Refining a nanobody against a PaaI family thioesterase

The target is a PaaI family thioesterase from Intestinimonas.

Target sequence: MDSCSKPIPIPEGLLLCHDPFALYNHIKITALFDDGSATGELTIRPDSLNPYGIVHGGCLTTLADTVGGWGVYAATKRPCVTASYTLNFLRPAKGNCDQKIFCRAVPEKIGNKLCVYRLIITNESGTELSTGLFTFFLVETPISNPVSIPSEHA

Starting nanobody, numbered sequentially along the chain: QVQLVESGGGSAQPGGSLRLSCAVSGSLSRLQAVGWFRQAPGKQRELVARIIRLTLITNYADSVKGRFTISRDNGWNTVYLQSNSLKPEDSAVYYCNVIFPGPGDGDVIHYWGQGTQVTVSS

A model of the two together, with the target as the first chain:
Amino acid sequence: MDSCSKPIPIPEGLLLCHDPFALYNHIKITALFDDGSATGELTIRPDSLNPYGIVHGGCLTTLADTVGGWGVYAATKRPCVTASYTLNFLRPAKGNCDQKIFCRAVPEKIGNKLCVYRLIITNESGTELSTGLFTFFLVETPISNPVSIPSEHA
Amino acid sequence: QVQLVESGGGSAQPGGSLRLSCAVSGSLSRLQAVGWFRQAPGKQRELVARIIRLTLITNYADSVKGRFTISRDNGWNTVYLQSNSLKPEDSAVYYCNVIFPGPGDGDVIHYWGQGTQVTVSS
């Protein structure tokens, strides 16, 4: 019960590493672990905000989706697409530019075709801002020299 | 209530190492974060390193990245700061810190240890 997950390298040069929408939303992956969990962060910018100066729910959703997908990679080394999700916004994420929003993806189930992940979003003080569940479908790719199959969802 | 007791401070030569420990007692069910701050004479207290409980994300001050490592045991009862490649600029009183929810929605409360002195000879 006391074993800790071990960090694994974040790969370079894979197509998965060049996620234009994550970059557009100022998201980066900060760690991957051998238990299939992952962490990431979003840096708040003016284009992250809704009209009331709060971080847009869509940005938080993109953060969760990105970190969750990397969790699936950590667990399976396979590409995935998002099948469904729920995300509850428990507290507003104040729109203080240059501050960070943190996300952790924790596997609930790693199956042969489906992975289910719990997503947790906090501010820099550890206050829980959002939580939810994401379901990912694993995609089949050829073994010899795989090129990641792009997500079919937009 | 929550009590924090630091240990492991002392003197080091430049390039040396020290490991700071913080024993955290009391109810930890609502713990949000653990961390280390430091304060040099004439300067404001600054964050050195922090772990967020829910996300497990660690943050470091730019001045200590690659040299210092924050860690904790599984129960969050002990927080460590492994301080390597020490420089005279690292001389300060180091404080253990924990963050809990405050009385208002979204508010936080900080608890502090008494501090432990780290002195790196010049």

Nothing here was measured in the laboratory: all structures and all effects on binding are a model's predictions.

Round 1. The substitutions A33->G in CDR1, I52->V in CDR2 and G106->K in CDR3 are together predicted to be harmful. I52 rests against target F102, T122, S125 and G126, whereas the shorter valine reaches only S125 and G126. Binder positions 33 and 106 lose their faint contacts, and R50 loses its hydrogen bond to the backbone of target E124. New hydrogen bonds from binder T55 and N59 evidently do not compensate. Poorer packing at 52 is a plausible cause, though the three changes cannot be separated. The starting design remains the current lead.

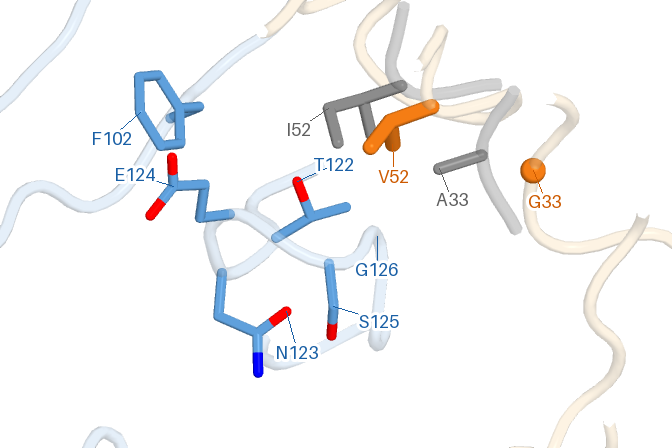
I52->V and A33->G near target F102, T122, S125 and G126, with old side chains in gray, new ones in orange and target residues in blue. The close-ups each come from a single predicted structure, whose polar contacts are dashed; the description keeps to bonds found in a majority of the models.

Round 2. With R53->E in CDR2, the nanobody is expected to be a much weaker binder. Neither side chain touches the target steadily, and the only contact lost is between binder I52 and target T122, which hardly explains so large an effect. Reversing the charge may disturb the loop or its longer-range electrostatics. R53 stays.

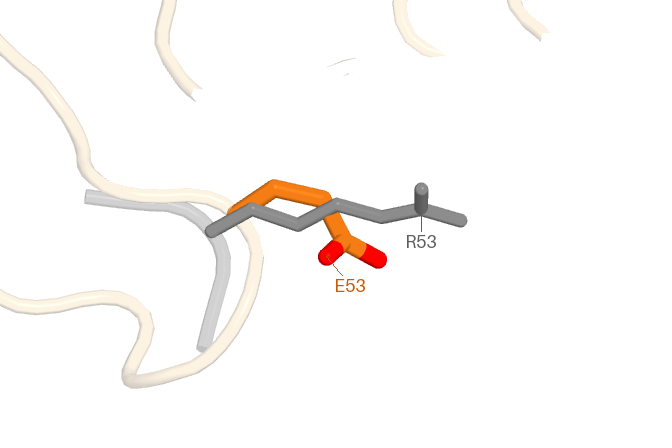
R53->E, with no target residue close enough to be drawn.

Round 3. L54->Y, also in CDR2, is computed to be strongly unfavorable. Leucine lies against target I120, T122 and E128, but the tyrosine variant cannot be placed on the target with confidence. A broad, rigid ring may fit this spot less well than an aliphatic chain. The current lead is unchanged.

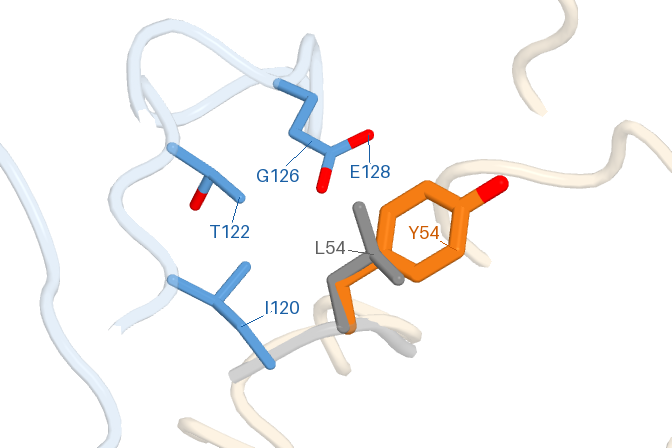
L54->Y beside target I120, T122, G126 and E128.

Round 4. The CDR2 substitution T55->I is predicted to be helpful. Threonine contacts target F102, C103, R104 and T122. Isoleucine keeps all but C103, reaches I120, and forms a hydrogen bond from its backbone to R104, while binder I52 and L54 give up their contacts with T122. Replacing a hydroxyl with a larger hydrocarbon branch probably suits the nonpolar surface that F102 and I120 present on the target's strands. This variant becomes the current lead.

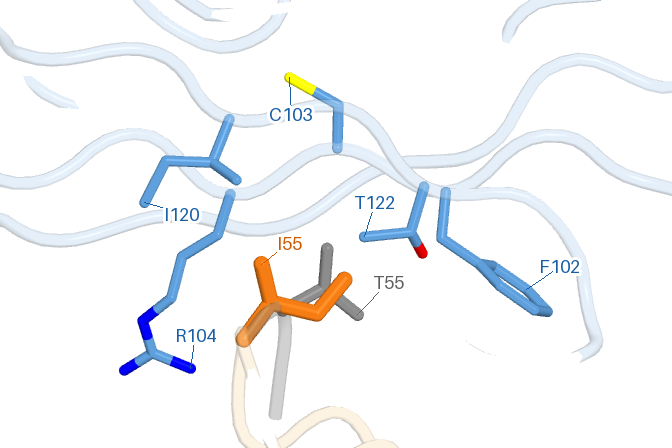
T55->I among target F102, C103, R104, I120 and T122.

Round 5. A variant combining A33->D in CDR1 with R50->Y and N59->K in CDR2 is predicted to bind far more weakly. In the current lead, A33 grazes target S125, R50 hydrogen-bonds to the backbone of E124, and N59 lies on F102. No reliable arrangement emerges for the variant. Losing the arginine's hydrogen bond or bringing new charges to the interface could each be responsible, and none of the three changes is kept.

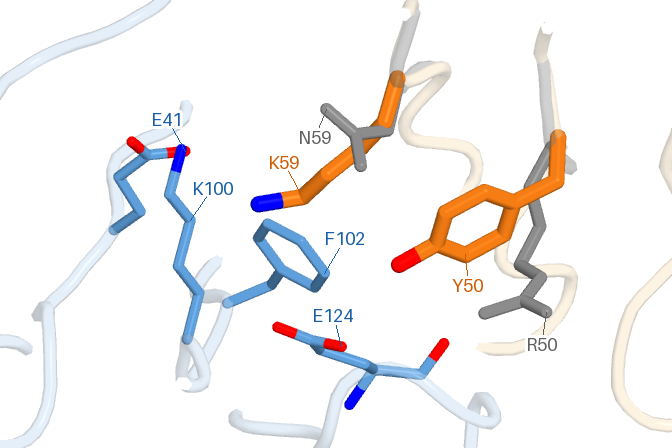
N59->K and R50->Y, laid onto the earlier design's pose, near target E41, K100, F102 and E124.

Round 6. D105->N in CDR3 is predicted to be harmless, but brings no gain. The aspartate rests against target R91 and forms a salt bridge with it, which the neutral asparagine replaces with a hydrogen bond. A salt bridge between binder R72 and target D2 also disappears. A polar partner seems sufficient for R91, even without a full charge. The current lead retains D105.

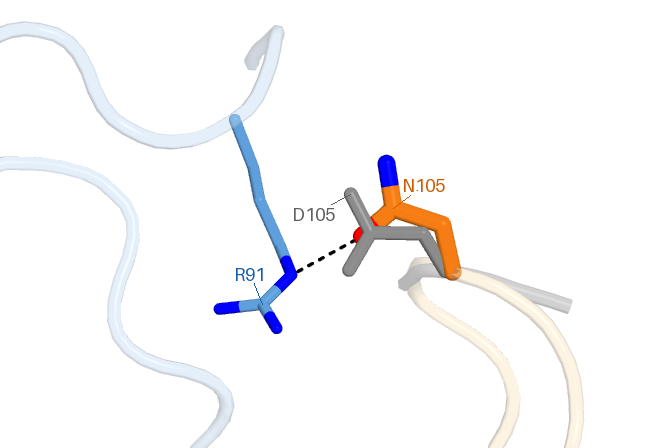
D105->N next to target R91.

Round 7. I57->R in CDR2 is computed to be highly unfavorable. Isoleucine touches target T39 and F102, while arginine touches only F102, and the nanobody shifts on the target. Binder I52 leaves F102 and E124, and R50 loses its hydrogen bond to the E124 backbone, although I52 and L54 find other contacts. A long, positively charged side chain appears to sit poorly on this patch. The substitution is discarded.

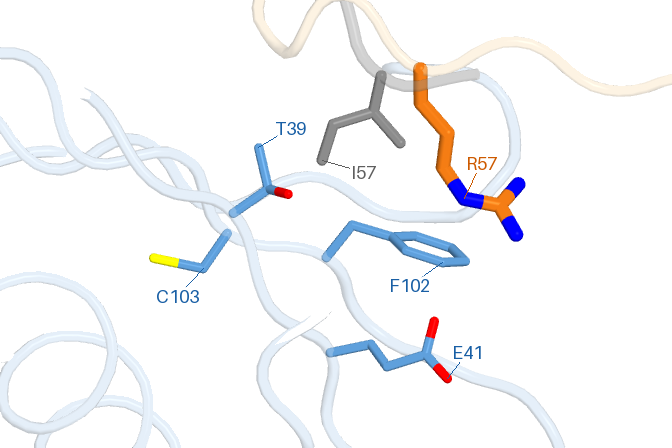
I57->R near target T39, E41, F102 and C103.

Round 8. Made together in CDR2, L54->R, L56->D and I57->Y give what is expected to be a stronger binder. R54 preserves the leucine's contact with target I120, adds T122, and forms a salt bridge with E128. Arginine can do both jobs because its charged tip sits on a hydrocarbon stem. Y57 keeps the contacts with target T39 and F102, extends to T30, and hydrogen-bonds to T30 and E41. Binder position 56 only skims the target before and after. The new interactions at 54 and 57 are the likeliest sources of the gain, but no single substitution can be credited. All three enter the current lead.

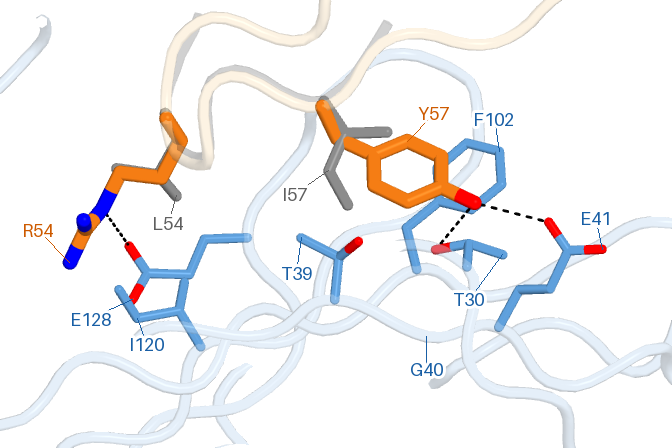
I57->Y and L54->R with target T30, T39, E41, F102, I120 and E128.

Round 9. Q32->K in CDR1 is predicted to be harmful. Glutamine hydrogen-bonds to target T127 and to the backbone of S125, and lies against G126. Lysine retains only the bond to T127, and binder I52 slips off target T122. An amide can both donate and accept hydrogen bonds, so it probably matches this target loop better than an amine that can only donate. Q32 is kept.

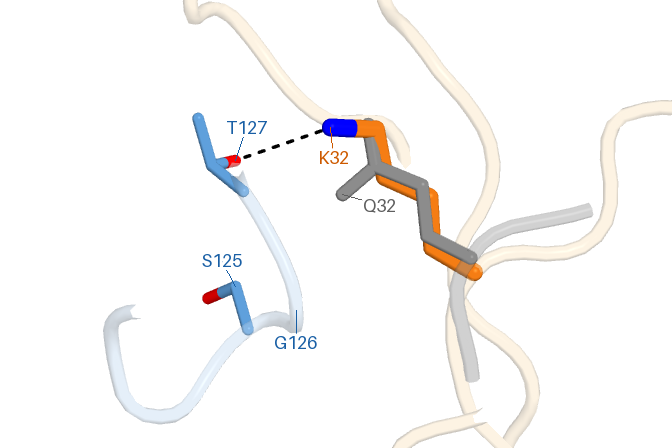
Q32->K beside target S125, G126 and T127.

Round 10. For V34->L in CDR1, the predicted effect is neutral. Neither residue makes lasting contact with the target, and the nanobody seems to accommodate the slightly larger hydrophobic side chain without consequence for the interface. The current lead keeps V34.

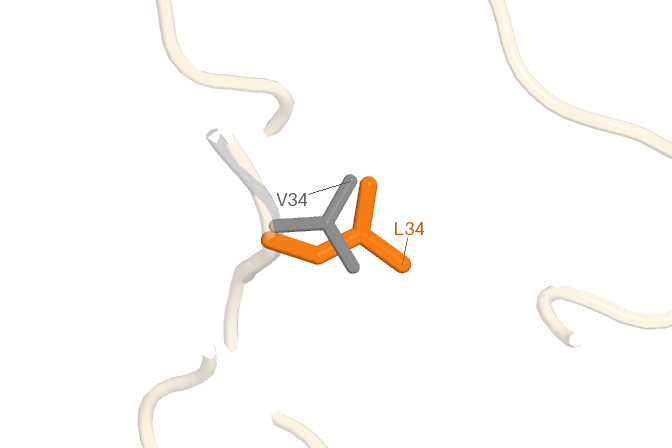
V34->L, with no target residue near enough to be shown.

Round 11. Q32->E in CDR1, Y57->F in CDR2 and D105->G in CDR3 are jointly computed to be very unfavorable. The variant has no dependable position on the target. Glutamate lacks the donor group that Q32 offers the target's S125 backbone, phenylalanine lacks the hydroxyl available to target T30 and E41, and glycine cannot pair with target R91. Weakening several separate polar contacts at once may be too costly, though the share of each is unknown. The set is dropped.

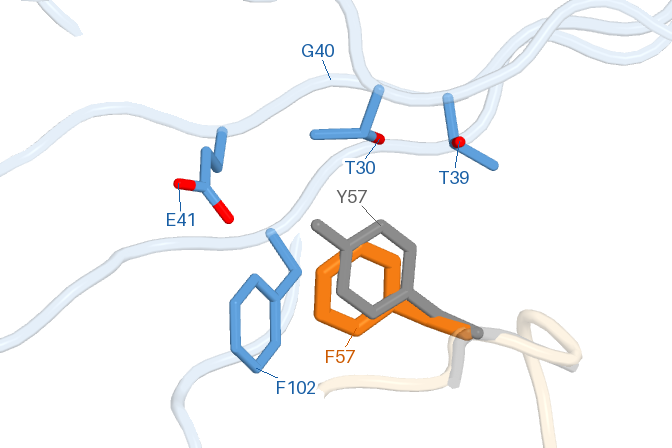
Y57->F, laid onto the earlier design's pose, near target T30, T39, E41 and F102.

Round 12. With T58->P in CDR2, the nanobody is predicted to bind more tightly. Neither threonine nor proline has a steady contact with the target, but their neighbors rearrange. Binder I55 gains target T39 and C103 while losing I120, I52 trades T122 for E124, and R54 also leaves T122. These exchanges do not clearly explain the gain. Proline restricts the backbone and may hold CDR2 in a shape suited to the target. The variant is adopted as the current lead.

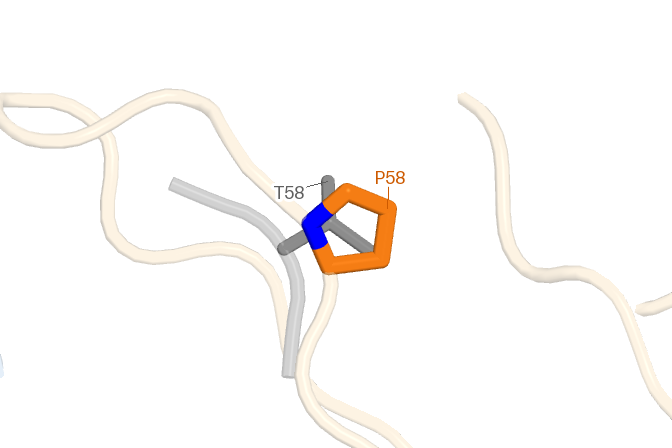
T58->P, with no target residue within drawing distance.

Round 13. The CDR2 substitution Y57->H is predicted to be harmless, leaving binding about the same. In the current lead, Y57 now lies on target T30, A31 and T39 and hydrogen-bonds to the T30 backbone. Histidine covers the same residues without that bond, and a close approach between binder D56 and target D2, both negative, disappears. Ring packing may therefore matter more than the hydrogen bond, although relief of the repulsion could mask a loss. Y57 stays.

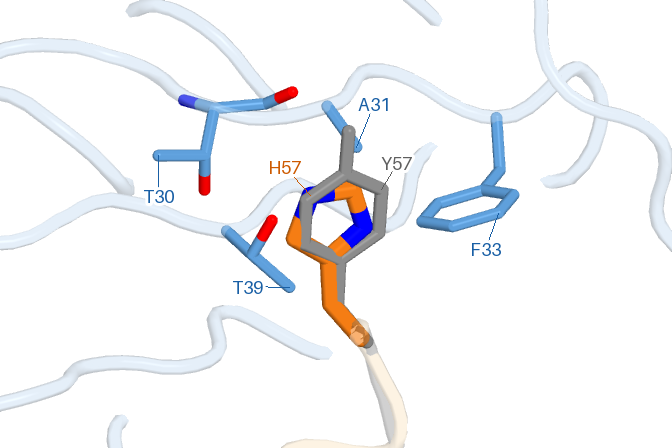
Y57->H against target T30, A31, F33 and T39.

Round 14. Y57->R, at the same position, is expected to make a weaker binder. Arginine keeps the hydrogen bond to the backbone of target T30, adds another to that residue and still touches T39, but loses A31. The variant falls behind even though binder D56 is again clear of target D2. Taken with rounds 7 and 13, this suggests that the site prefers a largely uncharged ring to a flexible cation, and that extra hydrogen bonds do not make up the difference. The current lead stands.

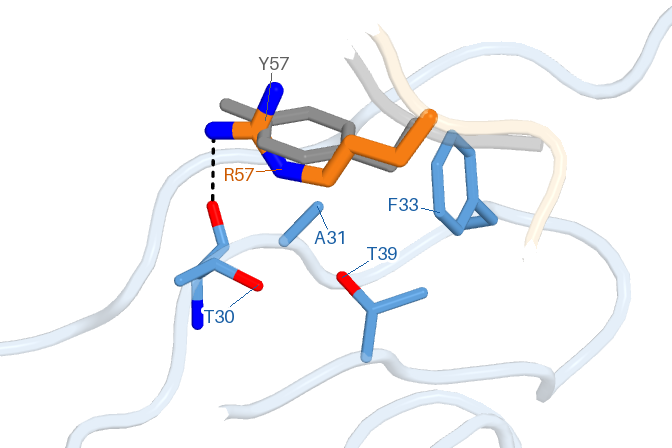
Y57->R against target T30, A31, F33 and T39.

Round 15. I55->V in CDR2 is computed to be unfavorable. Valine preserves the backbone hydrogen bond to target R104 and the contacts with T39 and F102, but no longer packs against C103, R104 or T122. Binder I52 picks up T122 instead. Valine and threonine are similar in size and both fall short of isoleucine, so reach probably counts here as well as nonpolar character. I55 is retained.

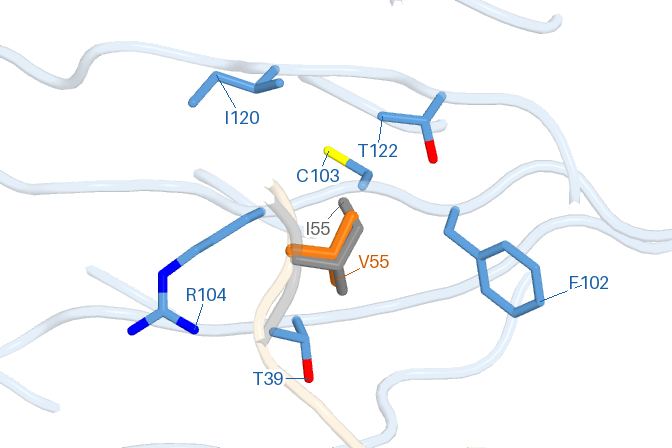
I55->V among target T39, F102, C103, R104, I120 and T122.

Round 16. I52->R in CDR2 is predicted to be severely harmful. Isoleucine nestles between target F102 and the loop residues E124 and G126, whereas the arginine variant yields no trustworthy complex. Despite the acidic E124 nearby, the space probably cannot house so long a charged side chain. The substitution is not carried forward.

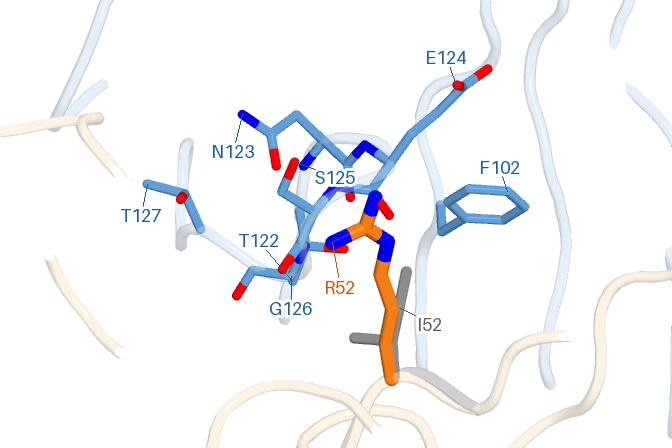
I52->R, laid onto the earlier design's pose, near target F102, T122, E124, S125 and G126.

Round 17. The combination of R54->F in CDR2 with I99->Y and D105->Q in CDR3 is predicted to bind much more weakly. In the current lead, R54 touches target I120 and pairs with E128, I99 rests on S125, and D105 pairs with R91. The substitutions remove the charges for both salt bridges and add bulk at 99, and the variant's placement is uncertain. The result echoes the aromatic substitution at 54 in round 3, but the other changes may contribute. None is kept.

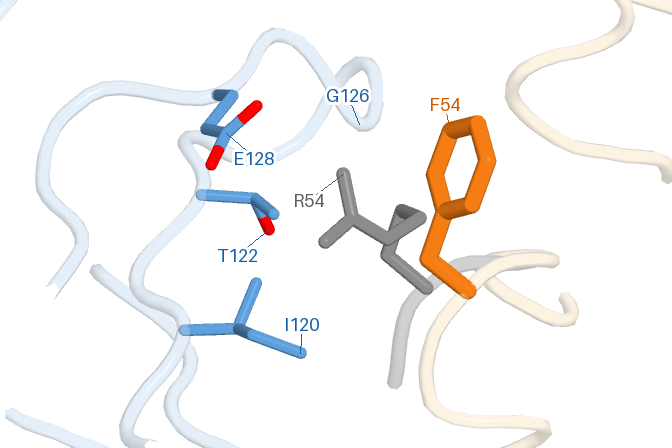
R54->F, laid onto the earlier design's pose, beside target I120, T122, G126 and E128.

The best design overall is the current lead from round 12, which carries L54->R, T55->I, L56->D, I57->Y and T58->P. It is expected to be a far stronger binder than the starting nanobody, and its interface is modelled with confidence.

Final sequence: QVQLVESGGGSAQPGGSLRLSCAVSGSLSRLQAVGWFRQAPGKQRELVARIIRRIDYPNYADSVKGRFTISRDNGWNTVYLQSNSLKPEDSAVYYCNVIFPGPGDGDVIHYWGQGTQVTVSS

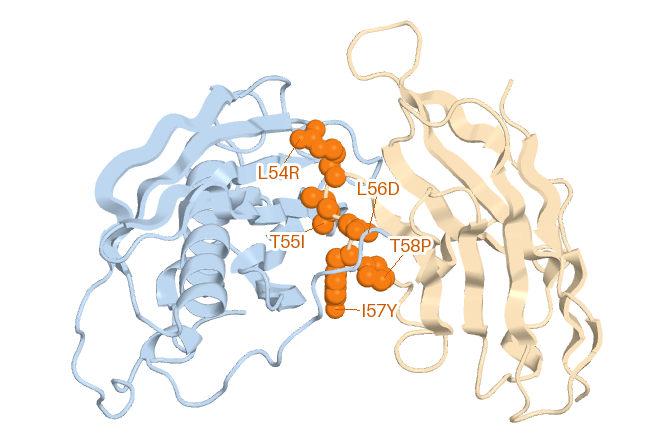
The whole final complex, with the target in pale blue, the binder in pale orange and the side chains that differ from the start as orange spheres.

The predictions favor a binder whose CDR2 packs closely on the target's strands around F102, with isoleucine at 52 and 55. At binder position 54 they favor arginine, which spans target I120 and E128, although it was introduced only in company. At 57 they favor a ring, tyrosine or histidine, over target T30, A31 and T39. Proline at 58 and arginine at 53 are preferred without steady contact, perhaps because they support the loop.

Around this core, the favored design uses Q32 and R50 to hydrogen-bond with the target's E124 to T127 loop, and aspartate or asparagine at 105 to meet target R91. The predictions argue against arginine at 52 or 57, glutamate at 53, an aromatic ring at 54, a shorter side chain at 55 and lysine at 32. Like charges remain close between binder D56 and target D2, and between binder K65 and target K100, so those contacts are better regarded as tolerated than as features to copy.